# Nanobody substitutions at the interface with RsfS

The target was ribosomal silencing factor RsfS from Actinomycetes.

Target sequence: MSLPDATSQLASLVARAAHDRGGINPVLVDVTSKLALSDAFVVVSAPTDRQVRAIAEDIMDRIWAEHQRRPTHIEGRAEGTWVLLDYSELLVHVLSEDEREYYALERLWGDCPAVPIGVDTDEARAAAAERAAAHGVEASQ

Starting nanobody, numbered sequentially rather than by an antibody scheme: QLQLVESGGGLVQAGGSMRLSCAASRNIRGLLMGWHRQAPGKQRELVAKIIDTQTEYADSVKGRFTISRDNTKNTVYLQMNSLKVEDTAVYYCAALNPRSLEEYWGQGTQVTVSS

Predicted complex (target, then binder):
């Protein structure tokens, strides 16, 4: 079971944009086995509404720069507590930490494949390996 | 809770036309709407989907089928022209709320295309 390559590439770009803006714990959930109308969603959070909005804007800027695509639908952009960027095959959710905990989207979809996503660098891989070895120690990129 | 009810299916001769309707119990603005079909012994497949005015079609129906929506009537349509025996299937209406990630399905309507 795997996502289409185009959806995976878009999700990777979203993860990089979110990571670069301090986004917390970006997660990609493959919903192709459960939903018929979309392939995947990404959930990422931030501590403040300003940071939520900044992440969402950067995601849109980067997708435009790379693919000349705009969301077909946006919700929550001005308020900044839960921003939806709808790219049809990929749904991007940028939330405050409180909203993420309350709605718990990735737990509701716990029987779908889900992976933490971020910048795929030697640094990120080393940090993940160090966390696994040290148990409970996490490093930023 | 969103309920979807399909109508308009039935028996039609090959080369004919048929229009399916999907009535929603609530406002469909902002939802991803679509039609899927399942022929006997086959997996369910996407036929068409629509977000606002942006549409997407399966290759097998492109140029013959048209999806449309009327938000004031909370209804989605599938106009099916130049029908083939291969189009015989149960047709399902679906809706996805992209924010809540809840997906809703109708009960389906049978379309049978006879040669």
């Amino acid at each position: 079971m795997s996502l289409p390559d185009a959806t995976s590439q878009l999700a990777s770009l979203v993860a990089r944009a979110a990571h670069d803006r301090g986004g917390i714990n970006p997660v990609l959930v493959d919903v192709t086995s459960k939903l018929a109308l979309s392939d995947a969603f990404v959930v990422v959070s931030a501590p403040t509404d300003r940071q939520v909005r900044a992440i969402a804007e950067d995601i849109m800027d980067r997708i435009w720069a790379e693919h000349q695509r705009r969301p077909t639908h946006i919700e929550g952009r001005a308020e900044g507590t839960w921003v939806l960027l709808d790219y049809s095959e990929l749904l991007v959710h940028v939330l405050s930490e409180d909203e993420r905990e309350y709605y718990a989207l990735e737990r509701l979809w716990g029987d779908c494949p889900a992976v933490p996503i971020g910048v795929d660098t030697d640094e990120a891989r080393a940090a993940a390996a160090e966390r696994a070895a040290a148990h409970g120690v996490e490093a930023s990129q | 809770q969103l309920q979807l009810v399909e109508s308009g299916g039935g028996l039609v001769q090959a080369g004919g036309s048929m229009r399916l309707s999907c009535a929603a119990s609530r406002n469909i603005r902002g939802l991803l709407m679509g039609w899927h079909r399942q022929a006997p012994g086959k997996q369910r497949e996407l036929v068409a989907k629509i977000i606002d005015t942006q549409t997407e079609y399966a290759d097998s129906v492109k140029g013959r089928f048209t999806i449309s929506r009327d938000n004031t009537k909370n209804t989605v349509y599938l106009q099916m022209n130049s029908l083939k025996v291969e189009d015989t299937a149960v047709y399902y209406c679906a809706a996805l709320n992209p924010r809540s990630l809840e997906e809703y399905w109708g009960q389906g309507t049978q379309v049978t295309v006879s040669s």

All structures and binding effects described here were computed, not measured.

## CDR2 and the tip of CDR3

The first variant combined K49S and L101Q. The binder's K49, in CDR2, had hydrogen-bonded to target S88 and the backbone of L37, while L101, in CDR3, had rested against target F41, L105 and W109. In the presence of both substitutions, predicted binding appeared diminished, and no reliable complex emerged. Shortening the lysine or putting an amide among hydrophobic residues could each have been responsible.

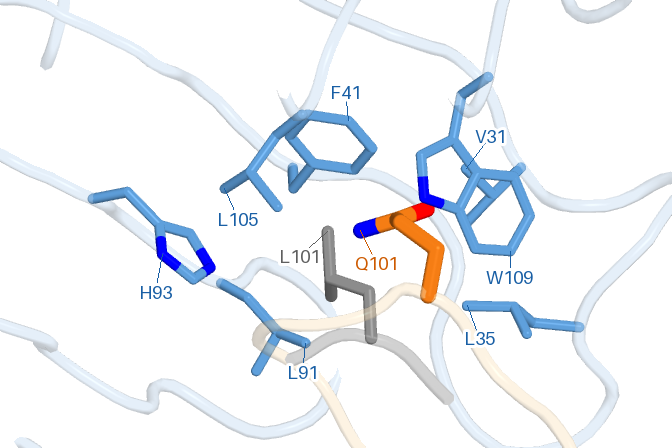
L101Q laid onto the earlier pose, with the old side chain gray, the new one orange, and target residues including F41, L105 and W109 blue. Each close-up shows one of several predicted models, with close polar atoms joined by dashes; the discussion ignores those that don't recur across predictions.

L101F changed the same leucine alone. Introducing it into the starting binder decreased the predicted affinity and left the binding geometry uncertain. Hydrophobicity was apparently not enough: a rigid ring may have fitted less well than leucine beside target F41 and W109.

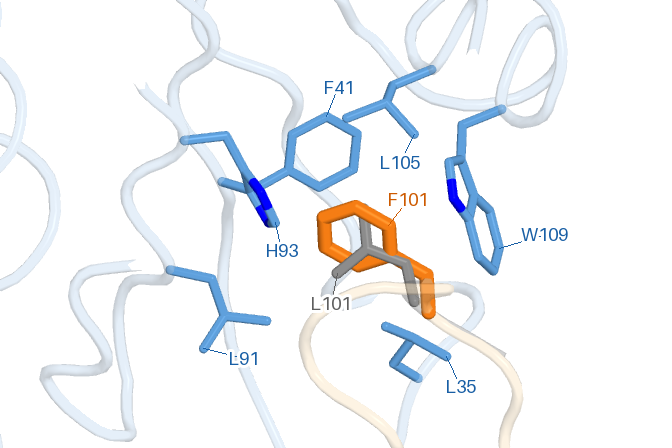
L101F beside target F41, L105 and W109.

I51L replaced a CDR2 isoleucine that had leaned on target S88. The sequence containing it was predicted to bind more loosely than the start, still the current lead. With no dependable pose, contacts could not explain why moving a side-chain branch mattered.

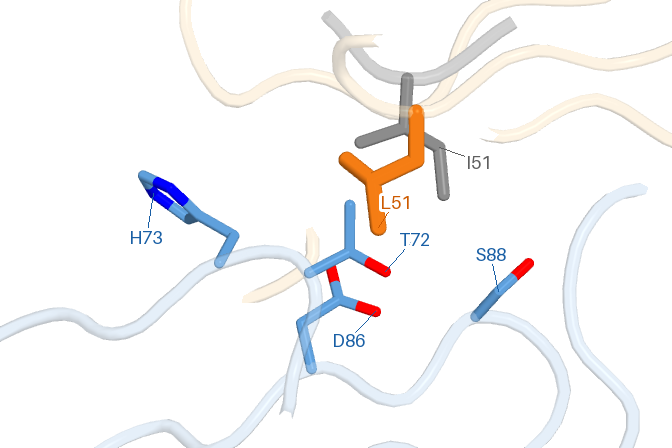
I51L near target T72, H73 and S88.

S100F altered a CDR3 serine that had made no consistent contact with the target. Following this substitution, modelled binding was enhanced, and the variant became the current lead. The new ring lay against target W82, probably burying aromatic surface that serine was too small to cover.

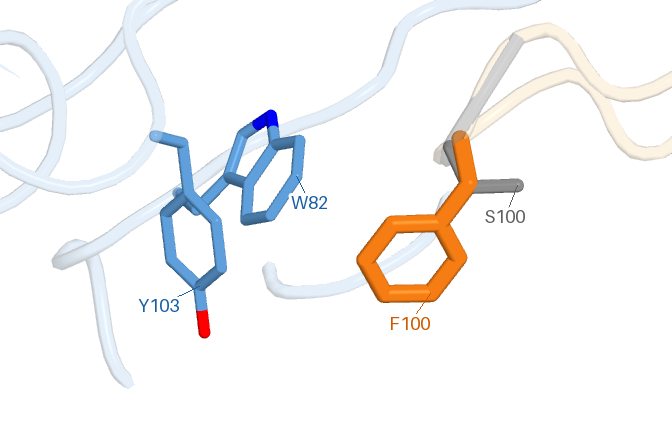
S100F with target W82 and Y103.

R99A was then paired with F100T. The binder's R99 had formed a salt bridge with target E75 and a hydrogen bond to the W82 backbone, and both R99 and F100 had touched that tryptophan. For the binder carrying this pair, predicted association was strongly disfavored relative to the current lead. Its placement was unresolved, but the smaller side chains presumably gave up both charge pairing and aromatic packing.

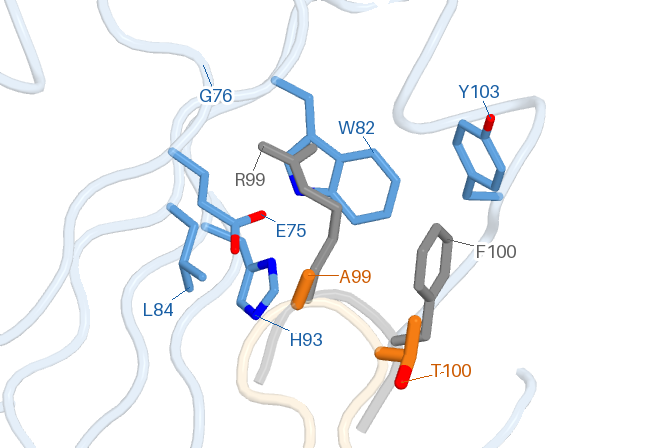
R99A and F100T laid onto the earlier pose, near target E75, W82 and Y103.

The next variant combined E56D with F100T. The binder's E56, in CDR2, had sat near the similarly charged target E89, and F100 against target W82. Together the substitutions weakened computed binding. D56 made no lasting contact, and T100 only grazed target W109. Loss of the ring was a plausible cause, given the S100F result, although E56D may have contributed.

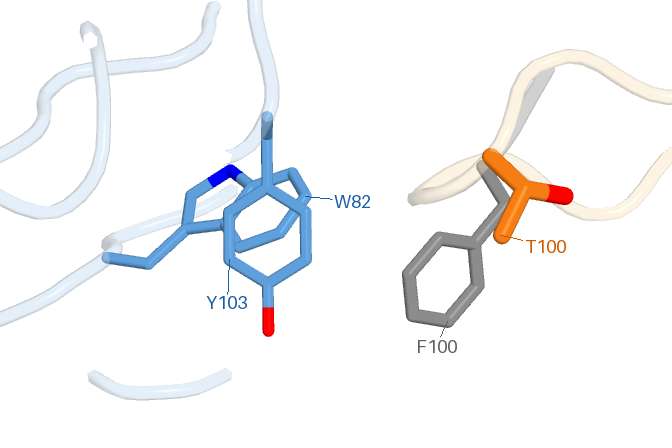
F100T with target W82 and Y103.

## Along CDR3, with position 52 of CDR2

A94M lengthened a residue at the base of CDR3 that had touched target L37. In its presence, predicted binding appeared greatly diminished. No trustworthy pose was obtained, though the long, unbranched methionine may have been difficult to accommodate there.

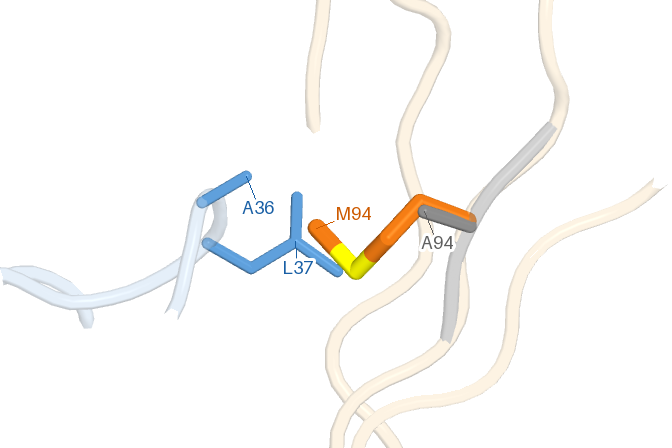
A94M laid onto the earlier pose, beside target A36 and L37.

D52Q and L101Y came together. The binder's D52 had only brushed target T72 and H73, whereas L101 had nestled against target F41 and W109. Introducing the pair sharply decreased the expected affinity and left the complex poorly defined. As with L101F, a ring may have suited position 101 badly, but its effect could not be separated from that of D52Q.

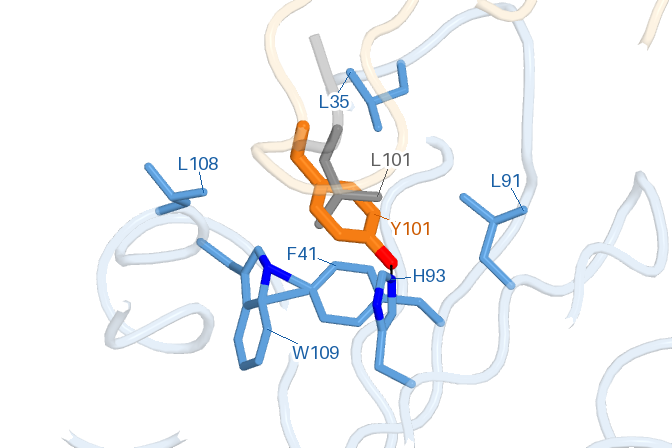
L101Y among target L35, F41 and W109.

R99I changed only the arginine that had engaged target E75 and W82. The sequence containing it was predicted to bind far more loosely, with no settled orientation. An isoleucine side chain can form neither a salt bridge nor a hydrogen bond, which suggested that arginine's polar interactions mattered.

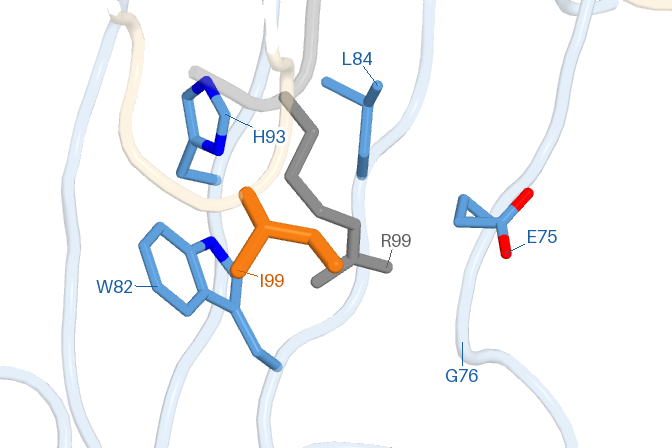
R99I near target E75, W82 and L84.

R99Y replaced that same arginine, alongside D52Q at the light contact with target T72 and H73. Following these substitutions, computed binding was greatly reduced, and the binder could not be placed reliably. Tyrosine can donate a hydrogen bond but offers target E75 no positive charge, a likely handicap whatever D52Q contributed.

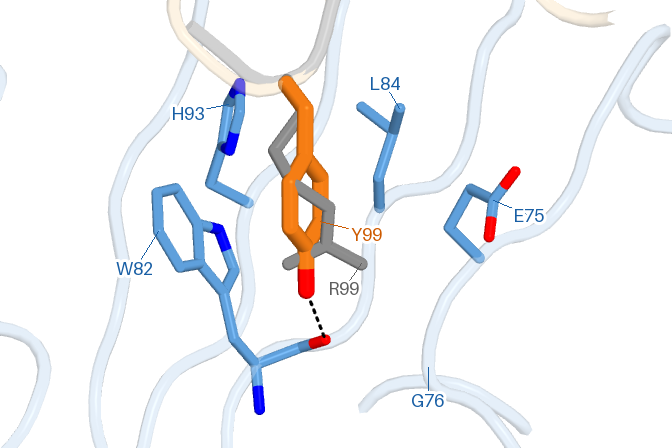
R99Y near target E75, W82 and H93.

R99W, made alone, put the largest aromatic side chain where arginine had met target E75 and W82. For the binder carrying it, modelled association was strongly disfavored relative to the current lead, still the S100F variant. New contacts could not be assigned. Small, branched and aromatic replacements had all fared poorly, implying a need for arginine's charge and reach.

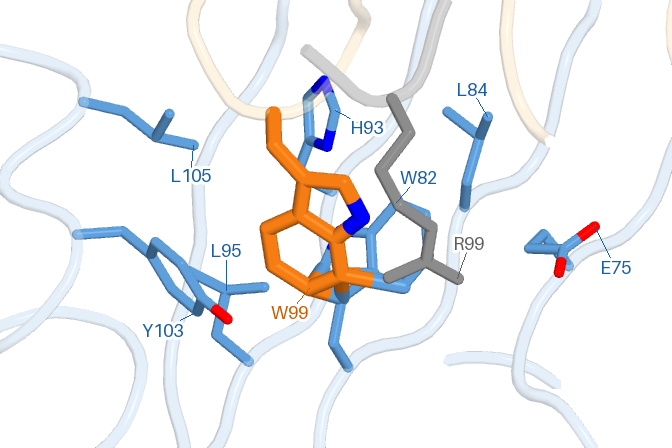
R99W with target E75, W82 and Y103.

## Around the target's L37 and S88 loops

L32R changed a CDR1 leucine that had contacted target L37 and S88. It greatly improved predicted binding and joined S100F in the current lead. R32 formed a salt bridge with target D86, hydrogen-bonded to the backbones of L37 and S88, and lay along S88 and L91. Elsewhere, binder L96 gained contact with target S38 and binder L101 with target L35, while K49 lost its hydrogen bond to target L37. Arginine probably suited this mixed surface because its hydrocarbon stem preserved packing while its charged tip reached polar partners that leucine could not use.

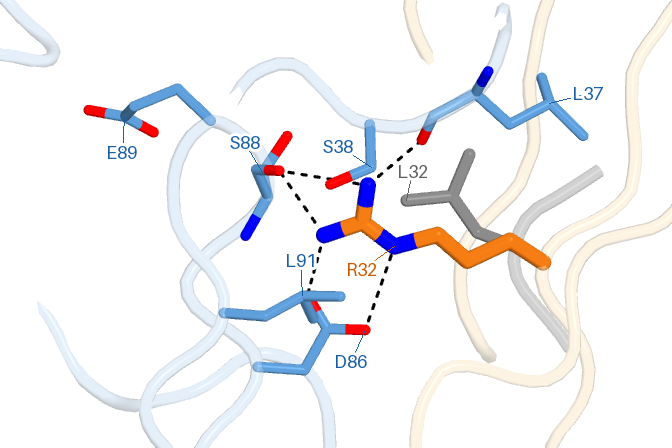
L32R among target L37, D86, S88 and L91.

E103F replaced a CDR3 glutamate that had touched target L35 and A36 and hydrogen-bonded to the backbones of A36 and L37. In its presence, modelled binding appeared diminished. The phenylalanine met target A36, L37 and W109, and several other contacts shifted, but both hydrogen bonds disappeared. Despite its nonpolar side chains, this target loop seemed to prefer a partner that could accept hydrogen bonds from its backbone.

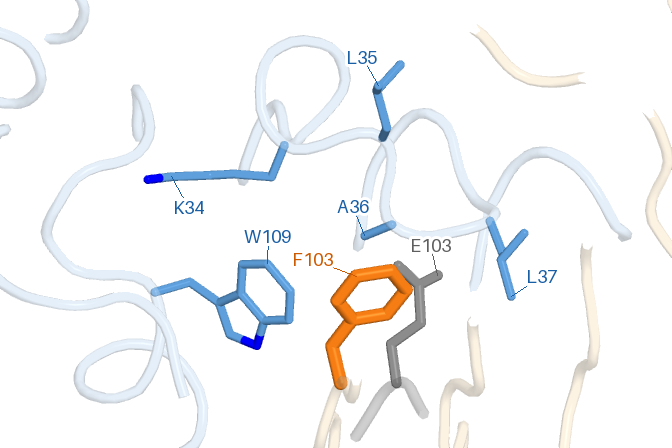
E103F beside target L35, A36, L37 and W109.

I51M and A94L were made together. In the current lead, I51 had touched target T72 and S88, and A94 target L37. Introducing both increased the predicted affinity, and both were carried forward. M51 lay against target T72 and H73, while L94 kept the L37 contact. Binder R32 traded its two backbone hydrogen bonds and its contact with target L91 for a hydrogen bond to T72 and packing against L37. Binder K49 regained its bond to the target L37 backbone.

Neither substitution could be credited alone. The contrast with I51L and A94M suggested that exact side-chain shape mattered, although those variants had also lacked R32.

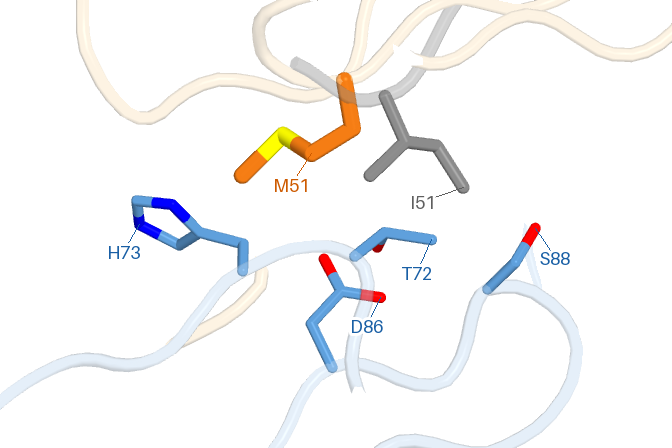
I51M near target T72, H73 and S88.

A95I was combined with E103A. The binder's A95, in CDR3, had scarcely reached target L37, whereas E103 had bonded to the target backbone at A36 and L37. The sequence containing both was predicted to bind far more loosely. I95 remained marginal and A103 only skimmed target K34 and L35, although binder R99 gained packing against target E75. Losing glutamate's hydrogen bonds was a likely cause, as with E103F, but added bulk at position 95 may also have hurt.

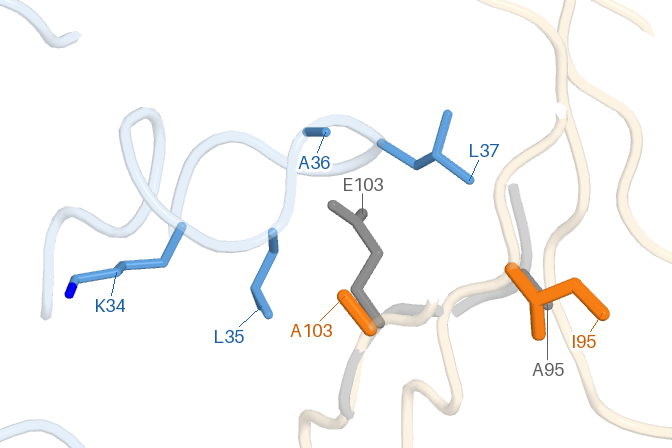
E103A and A95I beside target K34, L35, A36 and L37.

G30R replaced a CDR1 glycine that had made glancing contact with target H73 and E75. Following this substitution, predicted binding was essentially unaltered, and the current lead was retained. R30 only brushed target E75, suggesting that a nearby opposite charge added little without a well-placed salt bridge.

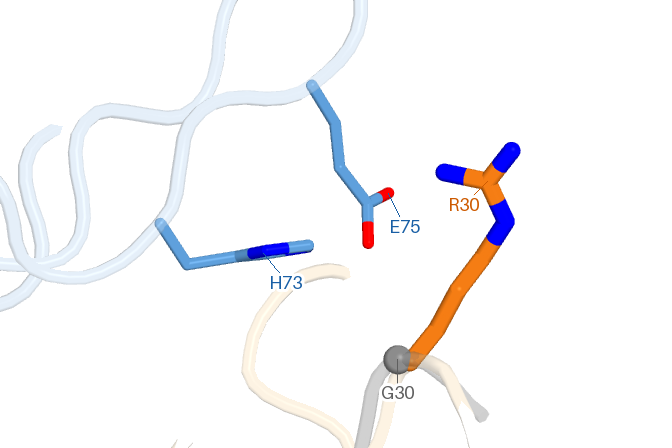
G30R near target H73 and E75.

## The interface as a whole

The best-ranked design carried L32R, I51M, A94L and S100F. It had a confidently modelled interface and was predicted to bind far better than the start.

Final sequence: QLQLVESGGGLVQAGGSMRLSCAASRNIRGLRMGWHRQAPGKQRELVAKIMDTQTEYADSVKGRFTISRDNTKNTVYLQMNSLKVEDTAVYYCLALNPRFLEEYWGQGTQVTVSS

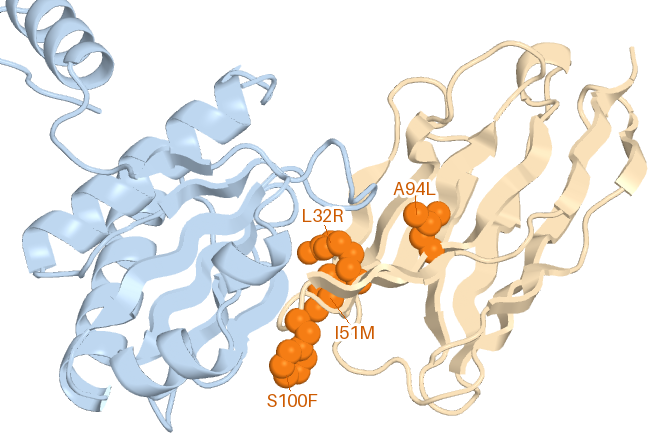
The whole final complex, with the target pale blue, the binder pale orange and side chains that differ from the start as orange spheres.

The predictions favored three charged anchors on the binder: arginine at 32 facing target D86, arginine at 99 facing target E75 and W82, and glutamate at 103 holding the target backbone at A36 and L37. Binder K49, D52 and E56 added hydrogen bonds, although none was varied alone.

Around these anchors, the predictions favored nonpolar side chains of particular shapes: phenylalanine at 100 against target W82 and Y103, leucine at 101 against target F41 and W109, and, as a pair, methionine at 51 beside target T72 and H73 with leucine at 94 beside target L37. Binder H36, Q54, L96, P98 and W105 also made contacts but were never changed.

The predictions argued against replacing binder R99 or E103, shrinking F100, or placing an aromatic ring at 101. Leucine at 51 and methionine at 94 were also disfavored in the backgrounds tried. Overall, they favored adding packing while keeping the charged anchors in place.